The starting design is a 72-residue minibinder whose two helices lie against the helices of a rodent target, coiled-coil domain-containing protein 152-like.

Target: LFYLVELSEEKHKDLIKKKEMEISELNAKLVTQEKEKQNEIGKLQLEFDAKLARVQTKSKSYPDSTISPQSIYRRKLQHLQEEKNKEIAILHNTIQDLEQRLSISKDSHLKRRRF

Starting binder: SIRRRLRRAIRRLLRQAARLLRRVDRIFDDIENSGGGDGNQEKLDRAMNLFIEVTDDLYDARILLIILIRLQ

Here is the predicted structure of the unmutated complex.
């Protein structure tokens, strides 16, 4: 009896240690995601501010108007929009794939083991 | 269930981001149709702010997806 209690305590310590490692790994992933978000937002703000400074400058260093700073800026924003739409589609498809995998494993003869 | 609620939240964020991008489309159309009229700079500022909102929503969706996958 005493031996079995010591084995149970050892198993609980191992489980706690494993869970602490899993929590640490998840926390690191979340920190990385937050850093990437702040970097992306910062890059967007810097590019936008630099583009605004060029647009507000009245310096017409090349009078030919085939390429205007506003046209280049607009094209950049349109490219960013296309990239964001691609990201939305990828995330949407990922959720759809996860739903299909759960639906395949779901059977009316099985219990509610879904997640 | 928590998994179903997470999927709904992610989809809601994706729908919000898509709506914001369609607003950006309308801003671009408005700028193009105005032919360089007043206020185009302010419209470009609004488009940048909408991109920031989209970025924020997509990272929120990615965070929820990370959690959803670990609940599998």
């Amino acid at each position: 009896l005493f031996y079995l209690v010591e084995l149970s305590e050892e198993k609980h310590k191992d489980l706690i240690k494993k869970k602490e490692m899993e929590i640490s790994e998840l926390n690191a992933k979340l920190v990385t995601q937050e850093k990437e978000k702040q970097n992306e937002i910062g890059k967007l703000q810097l590019e936008f501010d630099a583009k605004l400074a060029r647009v507000q400058t009245k310096s017409k260093s090349y009078p030919d108007s085939t390429i205007s700073p506003q046209s280049i800026y607009r094209r950049k924003l349109q490219h960013l929009q296309e990239e964001k739409n691609k990201e939305i589609a990828i995330l949407h498809n990922t959720i759809q794939d996860l739903e299909q995998r759960l639906s395949i494993s779901k059977d009316s003869h099985l219990k509610r083991r879904r997640f | 269930s928590i998994r179903r609620r997470l999927r709904r939240a992610i989809r809601r964020l994706l729908r919000q981001a898509a709506r914001l991008l369609r607003r950006v489309d309308r801003i671009f159309d408005d700028i193009e149709n105005s032919g360089g009229g007043d206020g185009n700079q302010e419209k470009l500022d609004r488009a940048m702010n909408l991109f920031i909102e989209v970025t924020d929503d997509l990272y929120d969706a990615r965070i929820l997806l990370i959690i959803l996958i670990r609940l599998q």

The binder's first helix runs along the target from Arg74 to Glu99, with charged pairs at either end and nonpolar packing between them. Its second helix touches that stretch too, and also reaches the target's Leu30 to Leu52. All structures and binding effects described here are computed, and none comes from a measurement.

## Histidine at 25, glutamate at 59

Does D25H/Y59E improve the fit to the target? No, predicted binding is far worse than for the starting design, our current lead.

In the lead, binder Asp25 hydrogen-bonds to target Gln81. Binder Tyr59, on the second helix, rests against the target's Gln33, Glu36 and Lys37 and hydrogen-bonds to Glu40. A glutamate here could repel those acidic neighbors, but the variant has no reliable pose, and the two replacements cannot be judged separately.

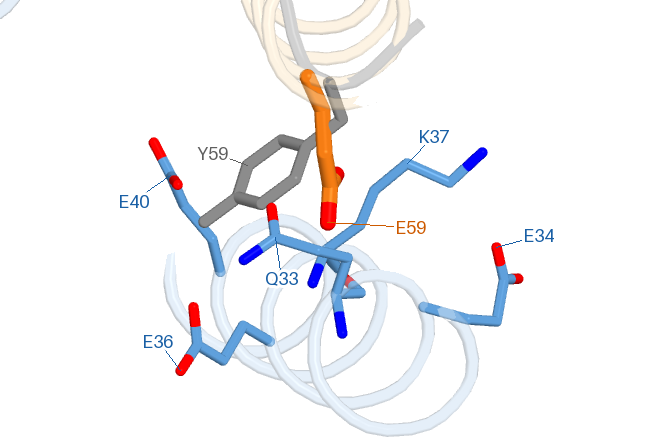
Y59E overlaid on the lead's pose near target Gln33, Glu36, Lys37 and Glu40, with the old side chain gray, the new one orange and target residues blue. The close-ups each come from a single predicted structure, whose polar contacts are dashed; the discussion ignores those that don't recur across predictions.

## Valine at 59

Would the Y59V variant bind less well than the current lead? Yes, it is predicted to bind far less well.

The binder shifts, and its Val59 meets target Val31 instead of tyrosine's partners. Valine is short and has no hydroxyl, so it probably cannot span the original patch or hold on to target Glu40.

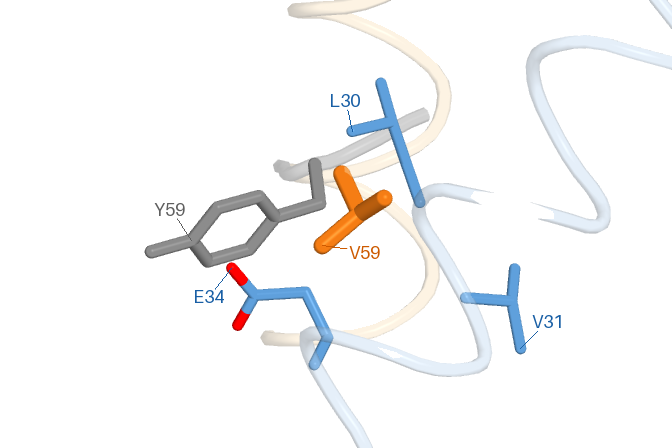
Y59V near target Leu30, Val31 and Glu34, with the old binder overlaid on the new pose.

## Leucine at 7, tryptophan at 48

Is R7L/M48W likely to hurt the interaction? No, predicted binding stays about the same, and the lead is unchanged.

On the first helix, Leu7 still touches target Ile95 but gives up arginine's salt bridge to Glu99. On the second, Met48 lay against target Gln45 and Phe48. The larger Trp48 reaches the target's Leu44, Phe48, Tyr73, Leu77 and Leu80, and hydrogen-bonds to that Leu44's backbone. Gains and losses may cancel, or both replacements may matter little.

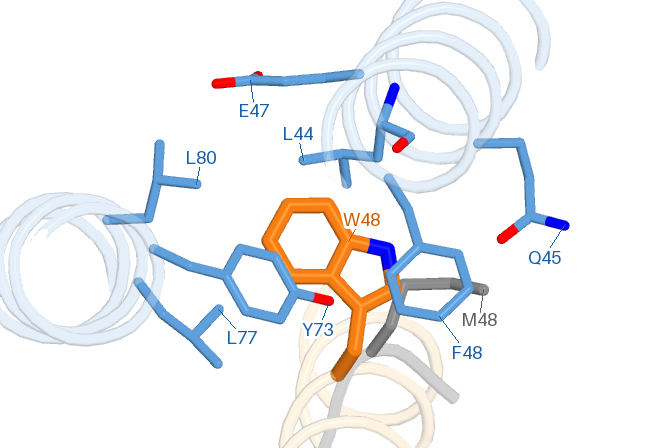
M48W among target Leu44, Gln45, Phe48, Tyr73, Leu77 and Leu80.

## Arginine at 59

Does Y59R make a better match for the target? No, binding is predicted to be far worse.

Arginine might seem a natural partner for target Glu36 and Glu40, yet no dependable pose emerges. Target Lys37 is also close, and a flexible, charged chain may be a poor substitute for tyrosine's flat ring.

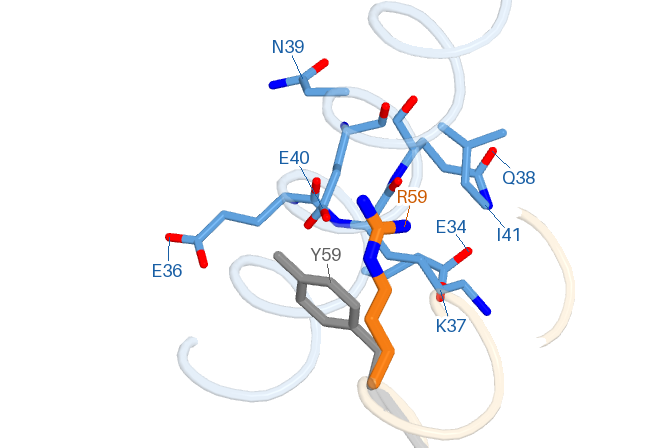
Y59R overlaid on the lead's pose near target Glu36, Lys37, Glu40 and Ile41.

## Lysine at 4, histidine at 25

Would R4K/D25H bind less well than the current lead? Yes, the prediction is plainly weaker.

Binder position 4 makes no lasting target contact as either arginine or lysine. His25 only grazes target Gln81, where aspartate formed a hydrogen bond. That makes D25H the likelier cause, though it is not tested alone.

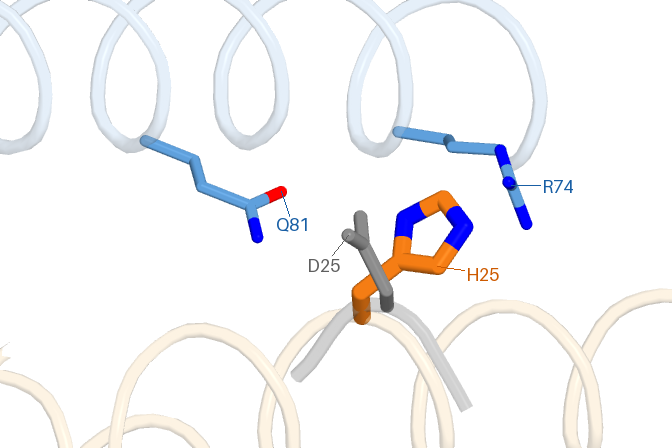
D25H beside target Arg74 and Gln81.

## Lysine at 11, methionine at 24

Should we expect R11K/V24M to harm binding? No, it is predicted to hold about steady, so the lead stands.

Binder Lys11 preserves arginine's charge, its packing on target Ile95 and its salt bridge to Glu99. Further along the first helix, Met24 settles against target Leu77 and Gln81, where valine merely brushed Gln81. Losses elsewhere, including binder Glu32's salt bridge to target Arg74, may offset that gain.

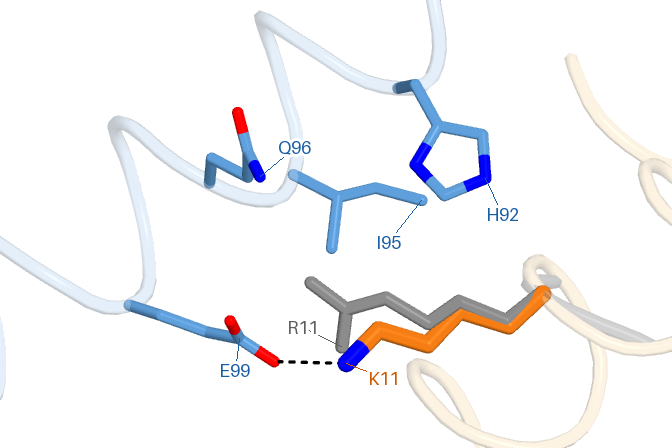
R11K near target His92, Ile95, Gln96 and Glu99.

## Glutamine at 62

Does R62Q improve complementarity? No, predicted binding falls sharply.

Binder Arg62, on the second helix, pairs with target Glu87 and lies against Leu91. Glutamine is shorter and uncharged, and the variant finds no convincing pose. This suggests that the site needs arginine's charge, its reach, or both.

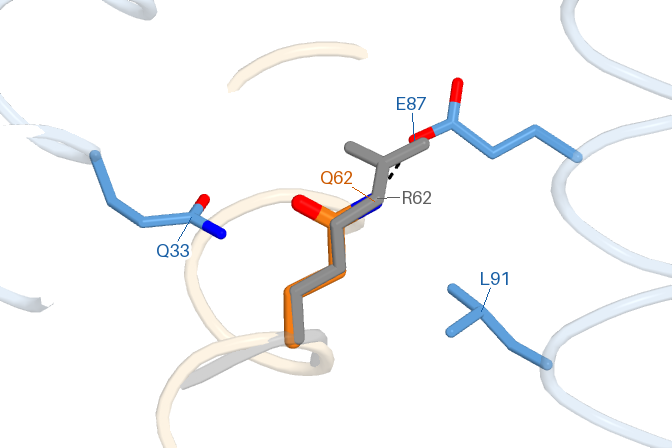
R62Q with target Gln33, Glu87 and Leu91.

## Serine at 3

Would R3S weaken binding relative to the current lead? No, it is predicted to bind about as well, and it is not carried forward.

Binder Arg3 sits near target Arg113, a like charge, while serine makes no consistent contact. Any repulsion at this edge of the interface seems too weak to matter.

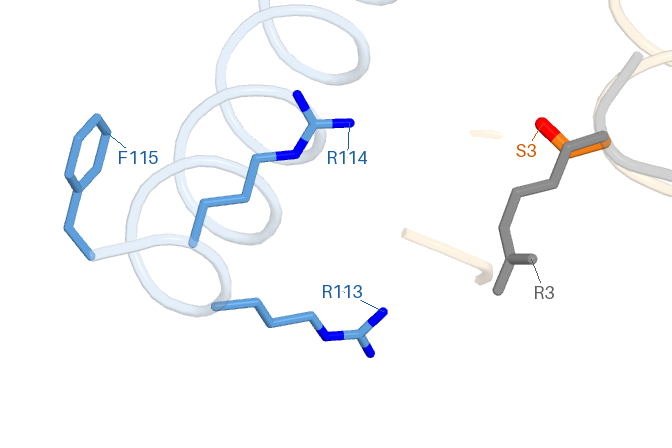
R3S near target Arg113, Arg114 and Phe115.

## Alanine at 48

Is M48A likely to hurt the interaction? No, it is predicted to help, and this variant becomes the current lead.

Binder Ala48 leaves target Gln45, stays against Phe48 and picks up Tyr73. Nearby, binder Gln41 gains target Val55 and binder Leu44 gains target Gln70 and Arg74, while some packing on target Ile41 and Gln81 disappears. A small side chain may let the helix settle differently, though the earlier tryptophan variant shows that bulk can be accommodated.

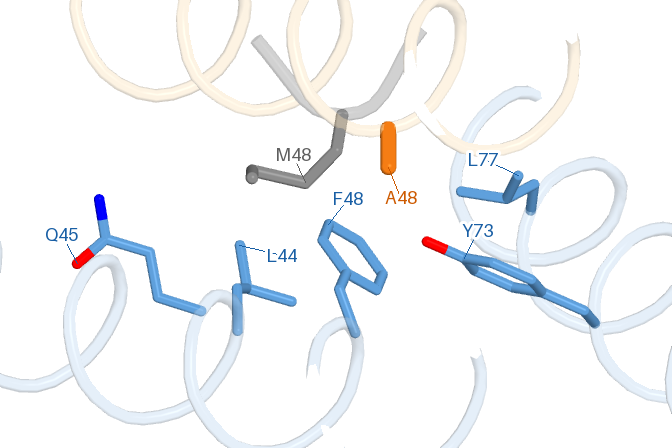
M48A among target Leu44, Gln45, Phe48, Tyr73 and Leu77.

## Leucine at 28, phenylalanine at 58

Does F28L/L58F improve the fit? Yes, predicted binding improves, and both replacements join M48A in the current lead.

On the first helix, Leu28 keeps phenylalanine's contacts with target Arg74, Leu77 and Gln78. On the second, Phe58 retains leucine's hold on target Lys84, Glu87 and Ile88 and extends to Leu91. Binder Val24 and Ile31 also gain packing, while the hydrogen bonds to target Gln81 vanish, so Asp25's bond is evidently dispensable here. The credit belongs to the pair, since neither is tried alone.

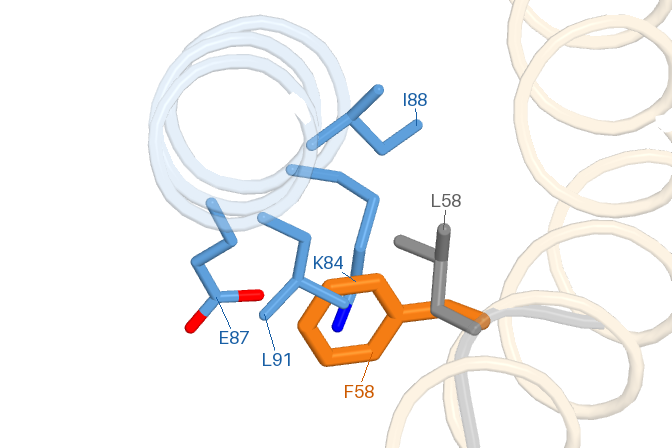
L58F against target Lys84, Glu87, Ile88 and Leu91.

## Lysine at 47, phenylalanine at 59

Would A47K/Y59F bind less well than the current lead? Yes, far less well by prediction, and without a trustworthy pose.

In the lead, binder Ala47 only skims target Leu77, and Tyr59 lies across target Glu36, Lys37 and Glu40. Phenylalanine keeps the ring but drops a hydroxyl suited to that polar patch, while lysine brings length and charge toward a nonpolar residue. Either could be responsible.

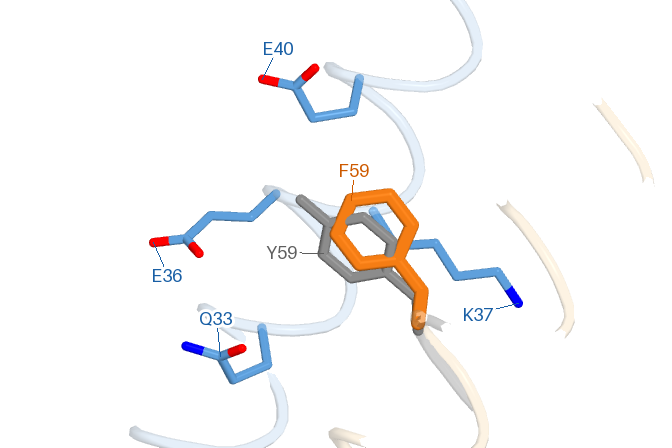
Y59F overlaid on the lead's pose near target Gln33, Glu36, Lys37 and Glu40.

## Arginine at 44

Is L44R likely to damage the interaction? Yes, the predicted loss is large.

Binder Leu44, early in the second helix, nestles against target Gln70, Tyr73 and Arg74. Arginine keeps only Tyr73, and binder Ile31 loses target Arg74 as well. A positive charge beside Arg74 probably disrupts a site that suits a compact, nonpolar side chain.

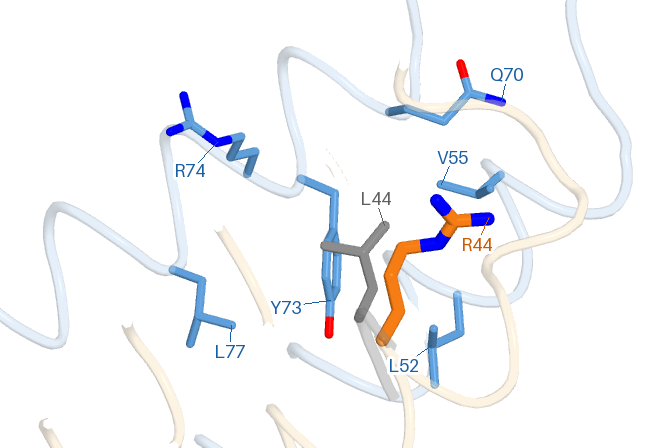
L44R near target Gln70, Tyr73, Arg74 and Leu77.

## Glutamine at 40, tyrosine at 65

Does N40Q/L65Y make for a better interface? No, predicted binding is much worse.

Binder Asn40 has only a glancing contact with target Gln70, and glutamine has no stable partner. Binder Leu65 rested on target Thr94, but the variant adopts a different pose, with Tyr65 against target Lys37 and hydrogen-bonded to Gln33. The larger, more polar ring may not suit the original site, though the effect of N40Q cannot be separated out.

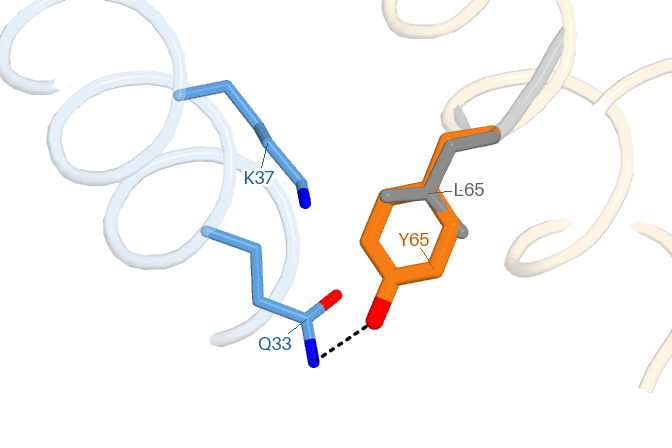
L65Y near target Gln33 and Lys37, with the old binder overlaid on the new pose.

## Tryptophan at 47, threonine at 62

Would A47W/R62T bind less well than the current lead? Yes, it is expected to be far weaker.

In this lead, binder Arg62 forms its salt bridge with target Glu36 and still lies on Leu91. The variant docks differently, with Thr62 just brushing target Ile41 and Trp47 against target Val55, in place of alanine's light touch on Leu77. The result echoes R62Q, although tryptophan's bulk could also contribute.

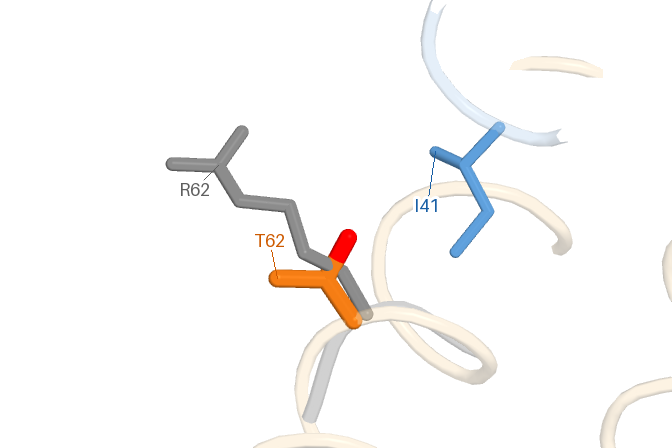
R62T near target Ile41, with the old binder overlaid on the new pose.

## Isoleucine at 56

Is D56I likely to hurt binding? No, the prediction hardly moves, and the lead keeps its aspartate.

Binder Asp56 forms a salt bridge with target Lys37, whereas isoleucine leans on target Ile41. The new nonpolar contact may compensate, or the salt bridge may contribute little.

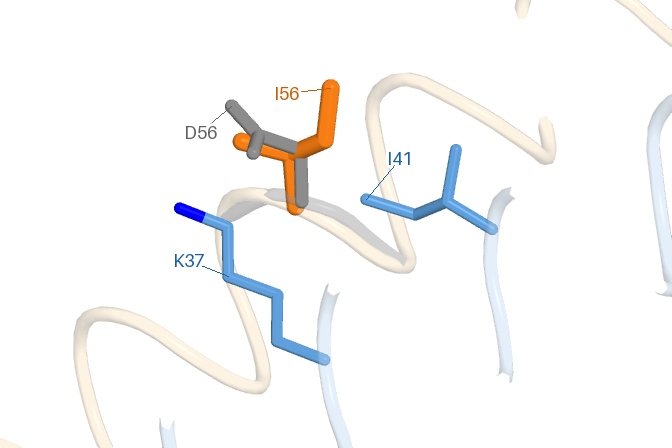
D56I beside target Lys37 and Ile41.

## Asparagine at 58

Does F58N improve complementarity? No, predicted binding is about the same, and phenylalanine stays.

Binder Asn58 gives up target Ile88 and Leu91 but keeps Lys84 and hydrogen-bonds to Glu87, and new packing appears elsewhere along the second helix. This partly polar site seems to accept either chemistry, which cautions against crediting the earlier gain to the ring alone.

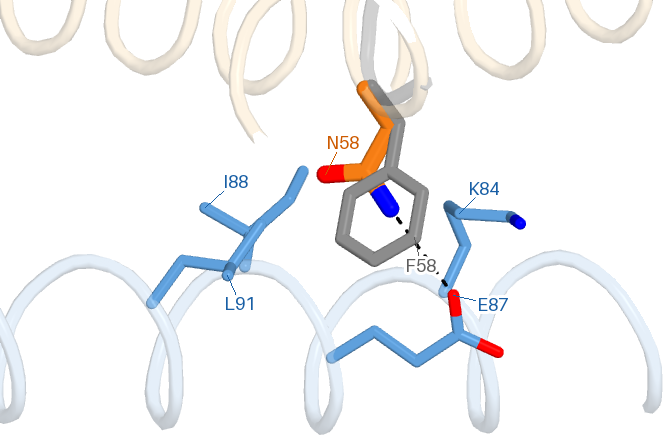
F58N among target Lys84, Glu87, Ile88 and Leu91.

## What the predictions favor

The best design carries F28L/M48A/L58F. It is predicted to bind far better than the start, with a confidently modelled interface.

Final binder: SIRRRLRRAIRRLLRQAARLLRRVDRILDDIENSGGGDGNQEKLDRAANLFIEVTDDFYDARILLIILIRLQ

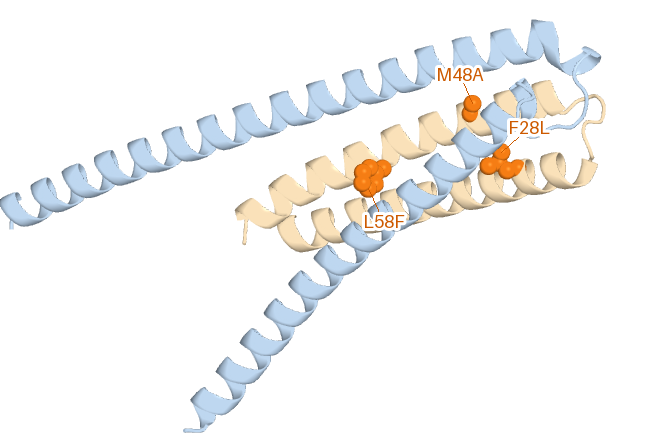
The whole final complex, with the target pale blue, the binder pale orange and side chains that differ from the start as orange spheres.

The predictions favor keeping three residues on the binder's second helix. Leu44 supplies nonpolar packing against target Gln70, Tyr73 and Arg74. Tyr59 lays a polar aromatic side chain across target Glu36, Lys37 and Glu40. Arg62 offers a long, positive side chain that reaches a target glutamate and Leu91. On the first helix, Ile10, Leu14 and Leu21 line the target from Gln81 to Ile95, though they are never varied.

Alanine is favored at binder position 48, facing target Phe48 and Tyr73, as is the pairing of Leu28 with Phe58. Binder positions 3, 56 and 58 tolerate quite different side chains.

The predictions argue against arginine at 44, replacing Tyr59, or a short, neutral residue at 62. Histidine at 25, long or bulky residues at 47 and tyrosine at 65 also deserve caution, but each appears only alongside another replacement.